Client: The target is ribosome maturation factor RimM from an unclassified Ignavibacteriota bacterium, possibly just one domain: MSEYILVGVIVKTKGYKGEMIVIDIPKAIESVSSDIDVKIGYSEQFARKFRLTQFKRYQKNGNLKLKEIDSDADANALREHGLFVLKTDVNRRKNTYIDHELAGCKVYNIQNNELLGEIVDIMELPANDVWVMRTETAEIPLPVIDDVIKSVDIEKKEIRIELMDGLMDLEM

The starting design is a 69-residue minibinder: QSRFERLFERFRRFFLRFLRFFFRVSAALRFSNNDDDDKDAELLIKWYAFYQKDYLLLEEEVEREEERR

Here is the predicted structure of the unmutated complex.
Amino acid sequence: MSEYILVGVIVKTKGYKGEMIVIDIPKAIESVSSDIDVKIGYSEQFARKFRLTQFKRYQKNGNLKLKEIDSDADANALREHGLFVLKTDVNRRKNTYIDHELAGCKVYNIQNNELLGEIVDIMELPANDVWVMRTETAEIPLPVIDDVIKSVDIEKKEIRIELMDGLMDLEM
Amino acid sequence: QSRFERLFERFRRFFLRFLRFFFRVSAALRFSNNDDDDKDAELLIKWYAFYQKDYLLLEEEVEREEERR
């Protein structure tokens, strides 16, 4: 059984050759496989099938091109429709979670299993978001990369990170 | 003061403190021949690279805002 994910909403055309702009792309979606079948419509159930030939993301927005949609008139007919992509054709970004899933997670040092603190905020910065960990002495903006964030268990509210001595003394 | 300006001030202050830590610890690690210190140096560089990307873009945004005023 195939499961589709809503990747975004088509809002306008770009140029005159059928390119379109999609918005509201979840941060959890890193990329979409190239040259795939997709569905476009107001709901997955009533959506029409198309062939996605190009998809390029720019933060929360993206450009897309569909096979046989080659004019702005053809593209304009798809405005205000959702883009649905098979779960297996979506590459999810590691260490991407929604804010309420992360708030309150306890953070442990993976090297010695020591409790370091608790996630209290997510800062949306222009290049990368950071997860703010509150310790007994400071608030530390954690880099959200695989070398630092080693595991996340949302059900147990536990995060394990790799840390270097001295960083716990930095303050925001 | 806008939300953007407050966010920038918080992160800028942190990054400047991190830079002092970074340079002090980097100097100490260069004179070490310990494998654990090599891992620490690699991790420290990755933290620096990660923060630097945000810092540079925040500085760029402040310059654009000042030009508009």

Where do they meet?

Consultant: Two binder helices cover target strands and loops, where hydrophobic residues such as Leu125, Pro141, Pro143, Met164 and Leu167 lie among acidic ones. Residues numbered above 100 are the target's, and all replacements are in the binder. Every structure and binding effect here is computed, not measured.

Client: What about phenylalanine 14 to glutamine in helix 1, with leucine 57 to isoleucine in helix 2?

Consultant: Predicted affinity falls. Phe14 rests on Pro141, Leu170 and Met172, and Leu57 on Pro126 and Ala127. The candidate has no reliable pose, but polar glutamine plausibly suits that greasy patch poorly.

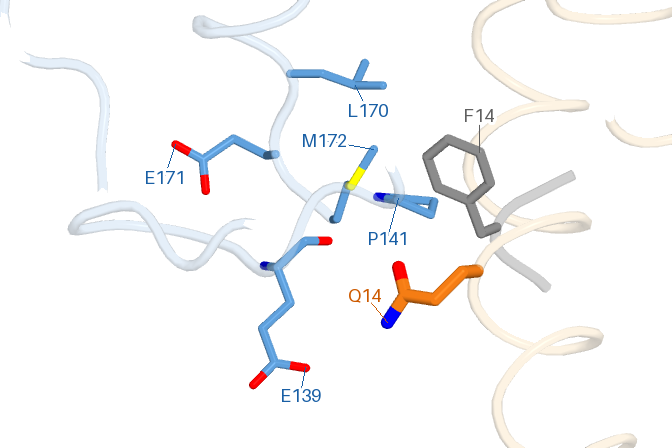
Phenylalanine 14 to glutamine near Pro141, Leu170 and Met172, with the old side chain gray, the new orange and target residues blue. These views use one predicted model apiece and draw its polar contacts as dashes; the description keeps to bonds found in a majority of the models.

Client: Aspartate 40 to methionine, tyrosine 51 to tryptophan and lysine 53 to serine, all in helix 2?

Consultant: They are predicted to diminish binding. Originally Asp40 touches Met164, Lys53 grazes Ala127 and Asn128, and Tyr51 lies against Pro141 and Pro143, hydrogen-bonding to Pro141's backbone. Tryptophan may be too bulky, though the new placement is uncertain.

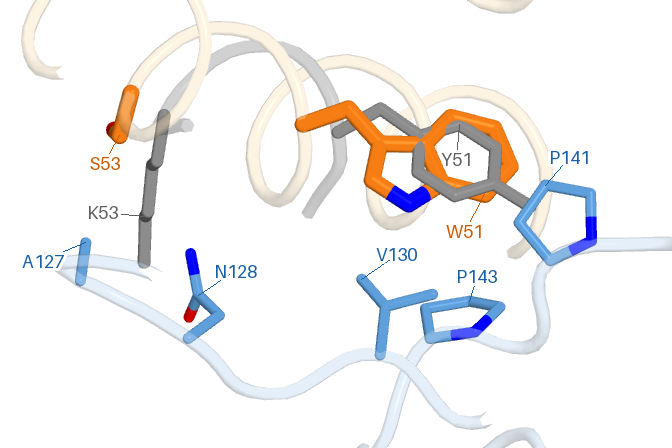
Tyrosine 51 to tryptophan and lysine 53 to serine, with Ala127, Asn128, Pro141 and Pro143.

Client: Aspartate 40 to asparagine with tyrosine 51 to methionine?

Consultant: Predicted affinity is lower. Asparagine removes a charge beside Met164, and methionine lacks the hydroxyl for bonding to Pro141. Without a dependable pose, neither can be singled out.

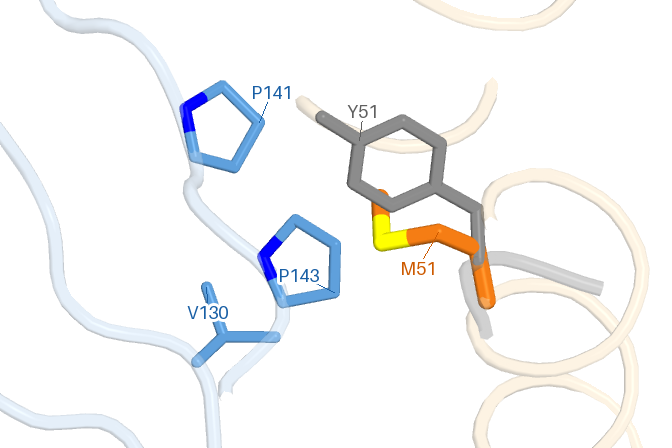
Tyrosine 51 to methionine, with Val130, Pro141 and Pro143.

Client: Aspartate 40 to glutamate, plus leucine 44 to glutamate one turn along?

Consultant: Predicted affinity drops sharply. Both original residues contact Met164. No trustworthy pose emerges, but replacing leucine with an acid near hydrophobic Met164 and acidic Asp165 seems unfavorable.

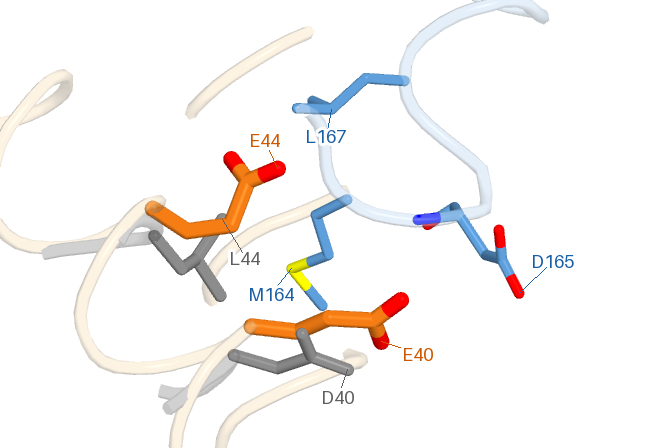
Aspartate 40 and leucine 44 to glutamate, overlaid on the earlier pose near Met164, Asp165 and Leu167.

Client: Aspartate 40 to valine with lysine 46 to phenylalanine, also in helix 2?

Consultant: This candidate is far inferior by the score. Lys46 forms a salt bridge with Asp147, which phenylalanine cannot do. That is a likely cost, although the pose is unresolved.

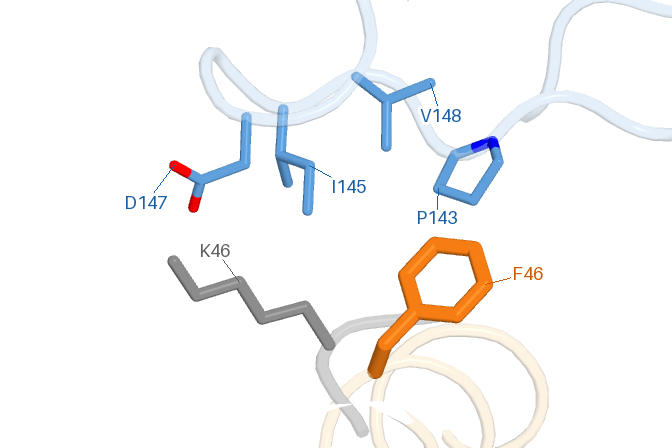
Lysine 46 to phenylalanine, overlaid on the earlier pose near Ile145 and Asp147.

Client: And aspartate 40 to phenylalanine with lysine 46 to leucine?

Consultant: Predicted affinity is much lower. Again the pose is unreliable and Asp147 loses its positive partner. The lysine probably matters, but position 40 changes both times too.

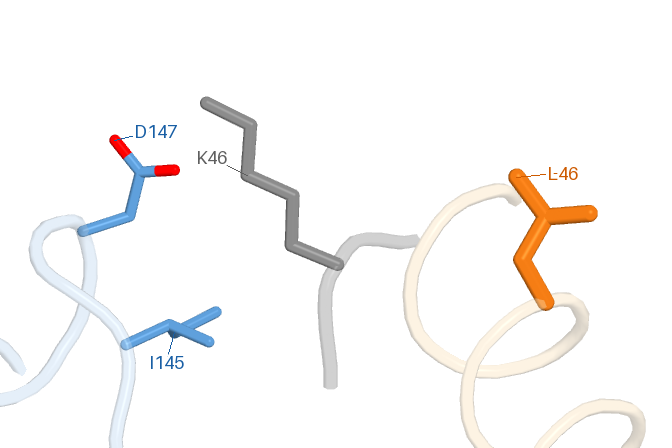
Lysine 46 to leucine, overlaid on the earlier pose beside Ile145 and Asp147.

Client: Phenylalanine 21 to tyrosine in helix 1, with tryptophan 47 to tyrosine and aspartate 54 to asparagine in helix 2?

Consultant: Predicted affinity rises, making this the current lead. Tyr21 keeps Gly166, Leu167 and Leu170 and adds Met164. The smaller Tyr47 gives up Leu163 but holds Pro143, Val148 and Leu167. Asn54 retains the backbone hydrogen bonds to Ala127 and Asn128 while shedding a negative charge, which may suit this acidic surface. Binder Arg10 also gains a salt bridge with Asp121. The credit cannot be divided.

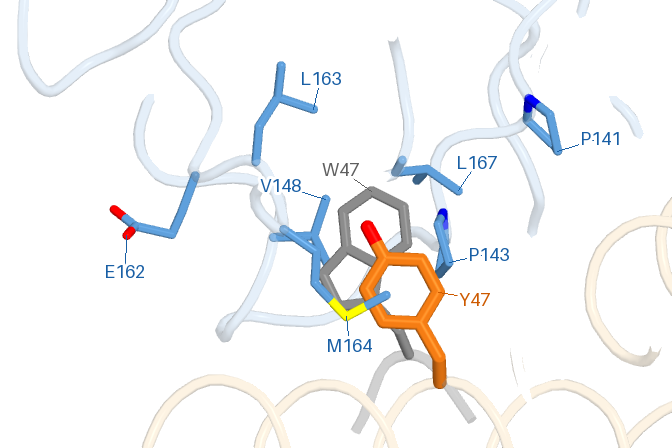
Tryptophan 47 to tyrosine, with Pro143, Val148, Leu163 and Leu167.

Client: Arginine 17 to alanine in helix 1 and phenylalanine 50 to serine in helix 2?

Consultant: The pair is predicted to boost binding and is carried forward. Arg17's contacts with Glu139's backbone and Glu171 give way to Ala17 touching Met172. Phe50 covered Asn128, Asp129, Val130 and Pro143; Ser50 keeps Pro143 and hydrogen-bonds to Asn128. The binder shifts, bringing its Phe14 against Leu167, Leu170 and Met172, so smaller side chains may let it settle better.

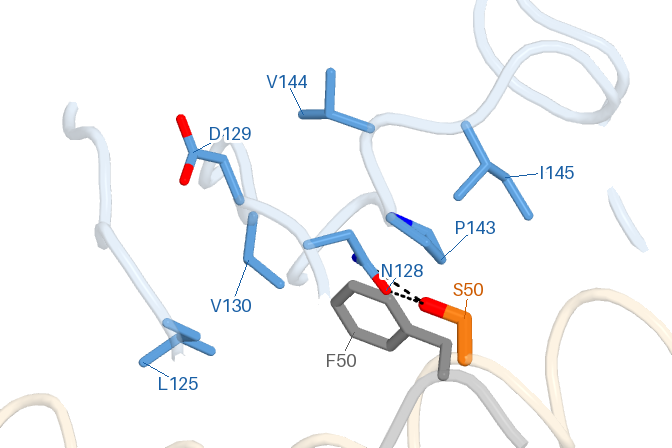
Phenylalanine 50 to serine, with Asn128, Asp129, Val130 and Pro143.

Client: Arginine 3 to glycine and tyrosine 21 to proline in helix 1, with leucine 57 to asparagine?

Consultant: Predicted affinity plunges. In the current lead, Arg3 pairs with Asp121, Tyr21 covers Met164, Gly166 and Leu170 and bonds to Asp165's backbone, and Leu57 meets Pro126 and Ala127. The candidate cannot be placed reliably. Besides removing those side chains, glycine and proline may destabilize the helix.

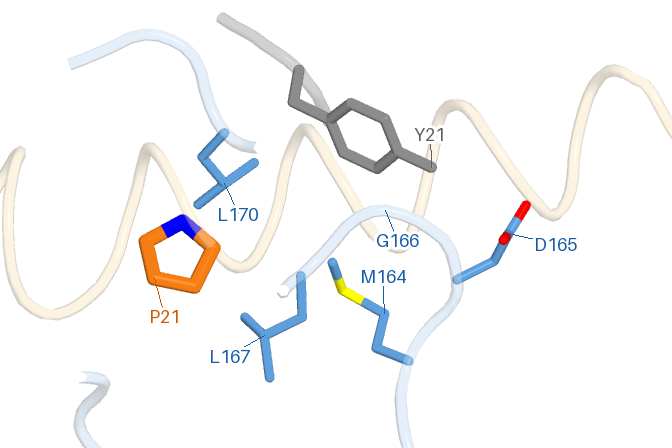
Tyrosine 21 to proline, overlaid on the earlier pose near Met164, Asp165, Gly166 and Leu170.

Client: Tyrosine 51 to methionine, now with glutamate 59 to glycine in helix 2?

Consultant: Predicted affinity is higher, and this becomes the current lead. Met51 loses the hydrogen bond to Pro141 but still fits against both prolines, while position 59 has no lasting target contact either way. Binder Leu7 regains Leu125, and Arg10 and Phe14 reach Met123, though other contacts lapse. Met51 appeared in a losing candidate earlier, so its value may depend on the accompanying changes.

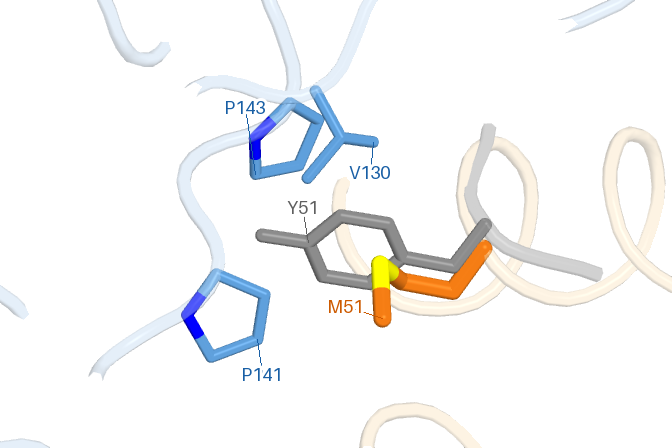
Tyrosine 51 to methionine near Pro141 and Pro143, with the old binder overlaid on the new pose.

Client: Alanine 17 to lysine and phenylalanine 18 to tyrosine in helix 1, with leucine 58 to phenylalanine in helix 2?

Consultant: They are predicted to diminish binding greatly. Lys17 trades Leu170 and Met172 for a salt bridge with Glu171, and binder Arg20 loses its bond to that residue's backbone. Tyr18 adds Leu170 to Met164 and Leu167, and Phe58 adds Leu125 to Pro126. The new contacts may not repay burying a hydroxyl or disturbing the packing at position 17.

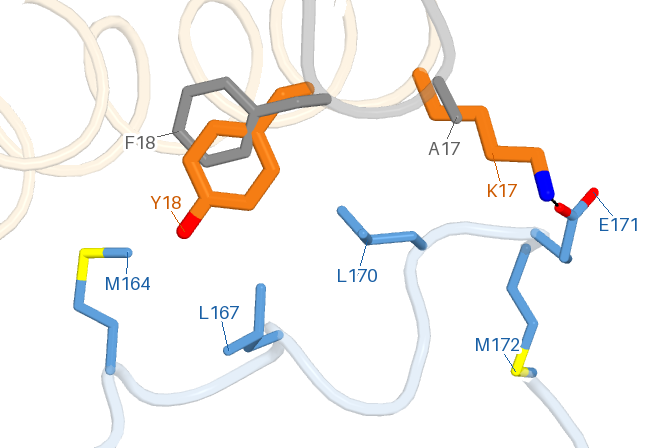
Alanine 17 to lysine and phenylalanine 18 to tyrosine, with Met164, Leu167, Leu170, Glu171 and Met172.

Client: Phenylalanine 14 to leucine with tyrosine 47 back to tryptophan?

Consultant: Predicted affinity falls steeply. Leu14 keeps Met123, Glu139, Pro141 and Met172 but misses Val132. Trp47 retains tyrosine's contacts, including a bond to Pro141's backbone, and adds Leu142. However, binder Ala17, Phe18 and Arg20 each lose a contact, so the larger ring may be nudging helix 1 away.

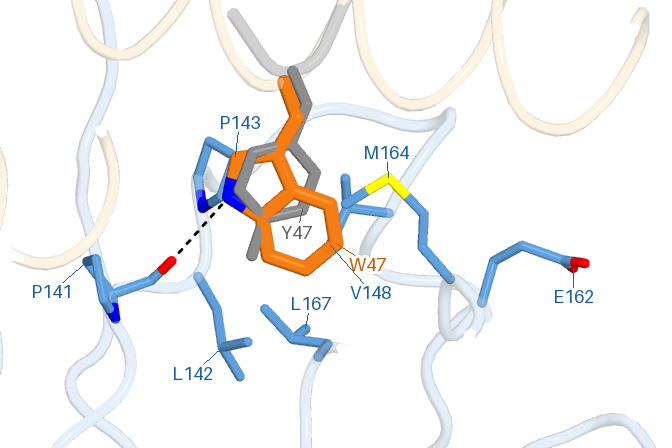
Tyrosine 47 to tryptophan, with Pro141, Leu142, Pro143, Val148, Met164 and Leu167.

Client: Phenylalanine 18 to tyrosine with leucine 57 to phenylalanine?

Consultant: The candidate is inferior by the score. Position 18 still touches Met164 and Leu167, and position 57 Pro126 and Ala127, so contacts do not explain it. Both Tyr18 candidates lose, hinting that a hydroxyl is unwelcome there.

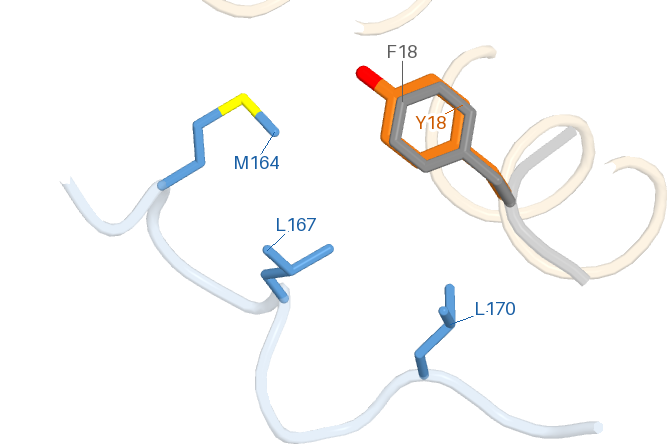
Phenylalanine 18 to tyrosine, with Met164, Leu167 and Leu170.

Client: Phenylalanine 4 to valine in helix 1, with asparagine 54 to glycine?

Consultant: Predicted affinity is essentially unchanged, and the current lead stays. Position 4 makes no regular target contact. Gly54 only brushes Leu125 and loses the bonds to Ala127 and Asn128, while binder Phe11 gains Val130. Those bonds may be dispensable, or their loss offset.

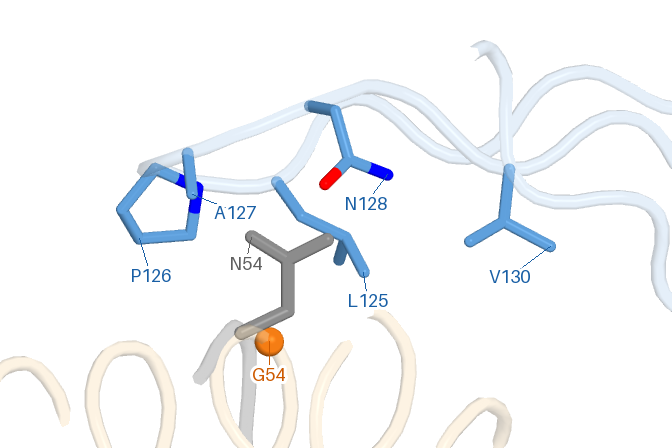
Asparagine 54 to glycine, with Leu125, Ala127, Asn128 and Val130.

Client: Phenylalanine 4 to leucine, with alanine 41 to tyrosine and glutamate 66 to arginine in helix 2?

Consultant: This one is superior by the score and becomes the current lead. None of these positions touches the target consistently, before or after, so contacts offer no explanation. Effects on the binder's fold or net charge are possible.

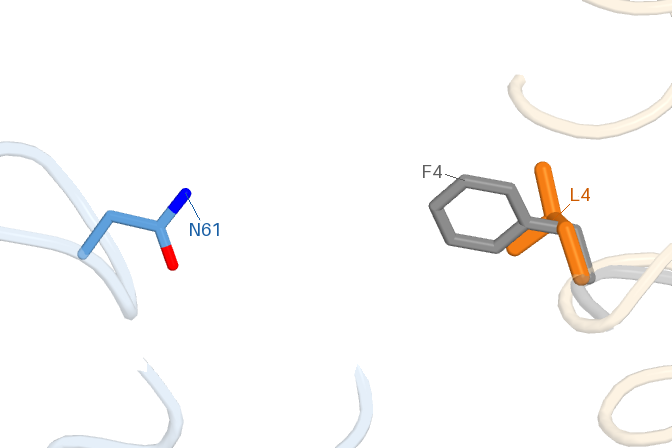
Phenylalanine 4 to leucine, with the target's Asn61.

Client: Leucine 29 to methionine in helix 1, asparagine 34 to alanine in the loop, and alanine 49 to aspartate in helix 2?

Consultant: Predicted affinity holds about level, so these are not kept. Old and new residues alike lack stable target contacts, although binder Lys53 slips off Ala127.

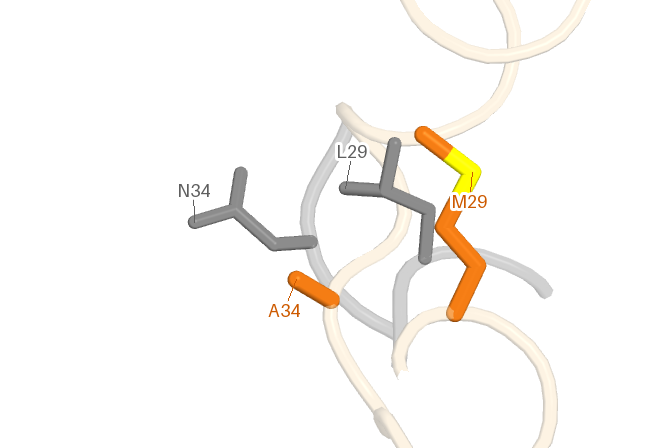
Leucine 29 to methionine and asparagine 34 to alanine, with no target residue close enough to draw.

Client: Which design is best overall?

Consultant: The one carrying Leu4, Ala17, Tyr21, Tyr41, Tyr47, Ser50, Met51, Asn54, Gly59 and Arg66. Its predicted affinity is far higher than the starting design's, and its interface is modelled with confidence: QSRLERLFERFRRFFLAFLRYFFRVSAALRFSNNDDDDKDYELLIKYYASMQKNYLLLGEEVERERERR

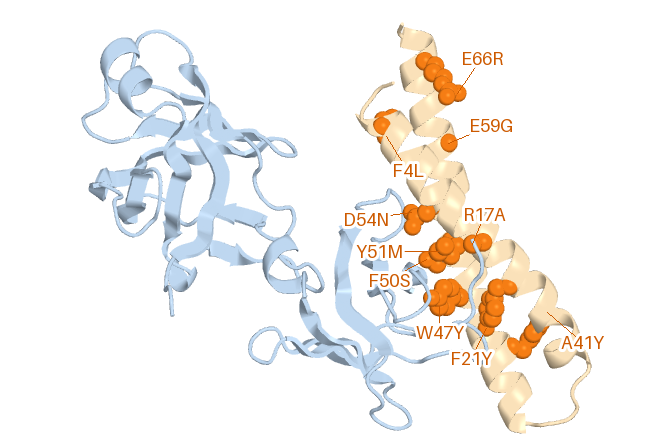
The final complex, with the target pale blue, the binder pale orange and side chains that differ from the start as orange spheres.

Client: What does this target want from a binder?

Consultant: The predictions favor a closely fitted hydrophobic center, though every replacement comes with others, so individual preferences are inferences. Phenylalanine suits binder position 14, over Met123, Val132 and Pro141, and position 18, over Met164 and Leu167. Tyrosines at 21 and 47 combine packing with hydrogen bonds to the target's backbone. Leu44 covers Met164, Met51 lies on Pro141 and Pro143, and Leu7, Phe11, Leu57 and Leu58 cover the loop from Leu125 to Ala127.

They also favor small side chains at 17 and 50, and positive partners for the target's acids: Lys46 for Asp147 and Arg10 for Asp121. Position 54 appears tolerant. They argue against an acid at 44, hydrophobic residues at 46, proline at 21, a hydroxyl at 18, and extra bulk at 17 or 47, even when it creates new contacts.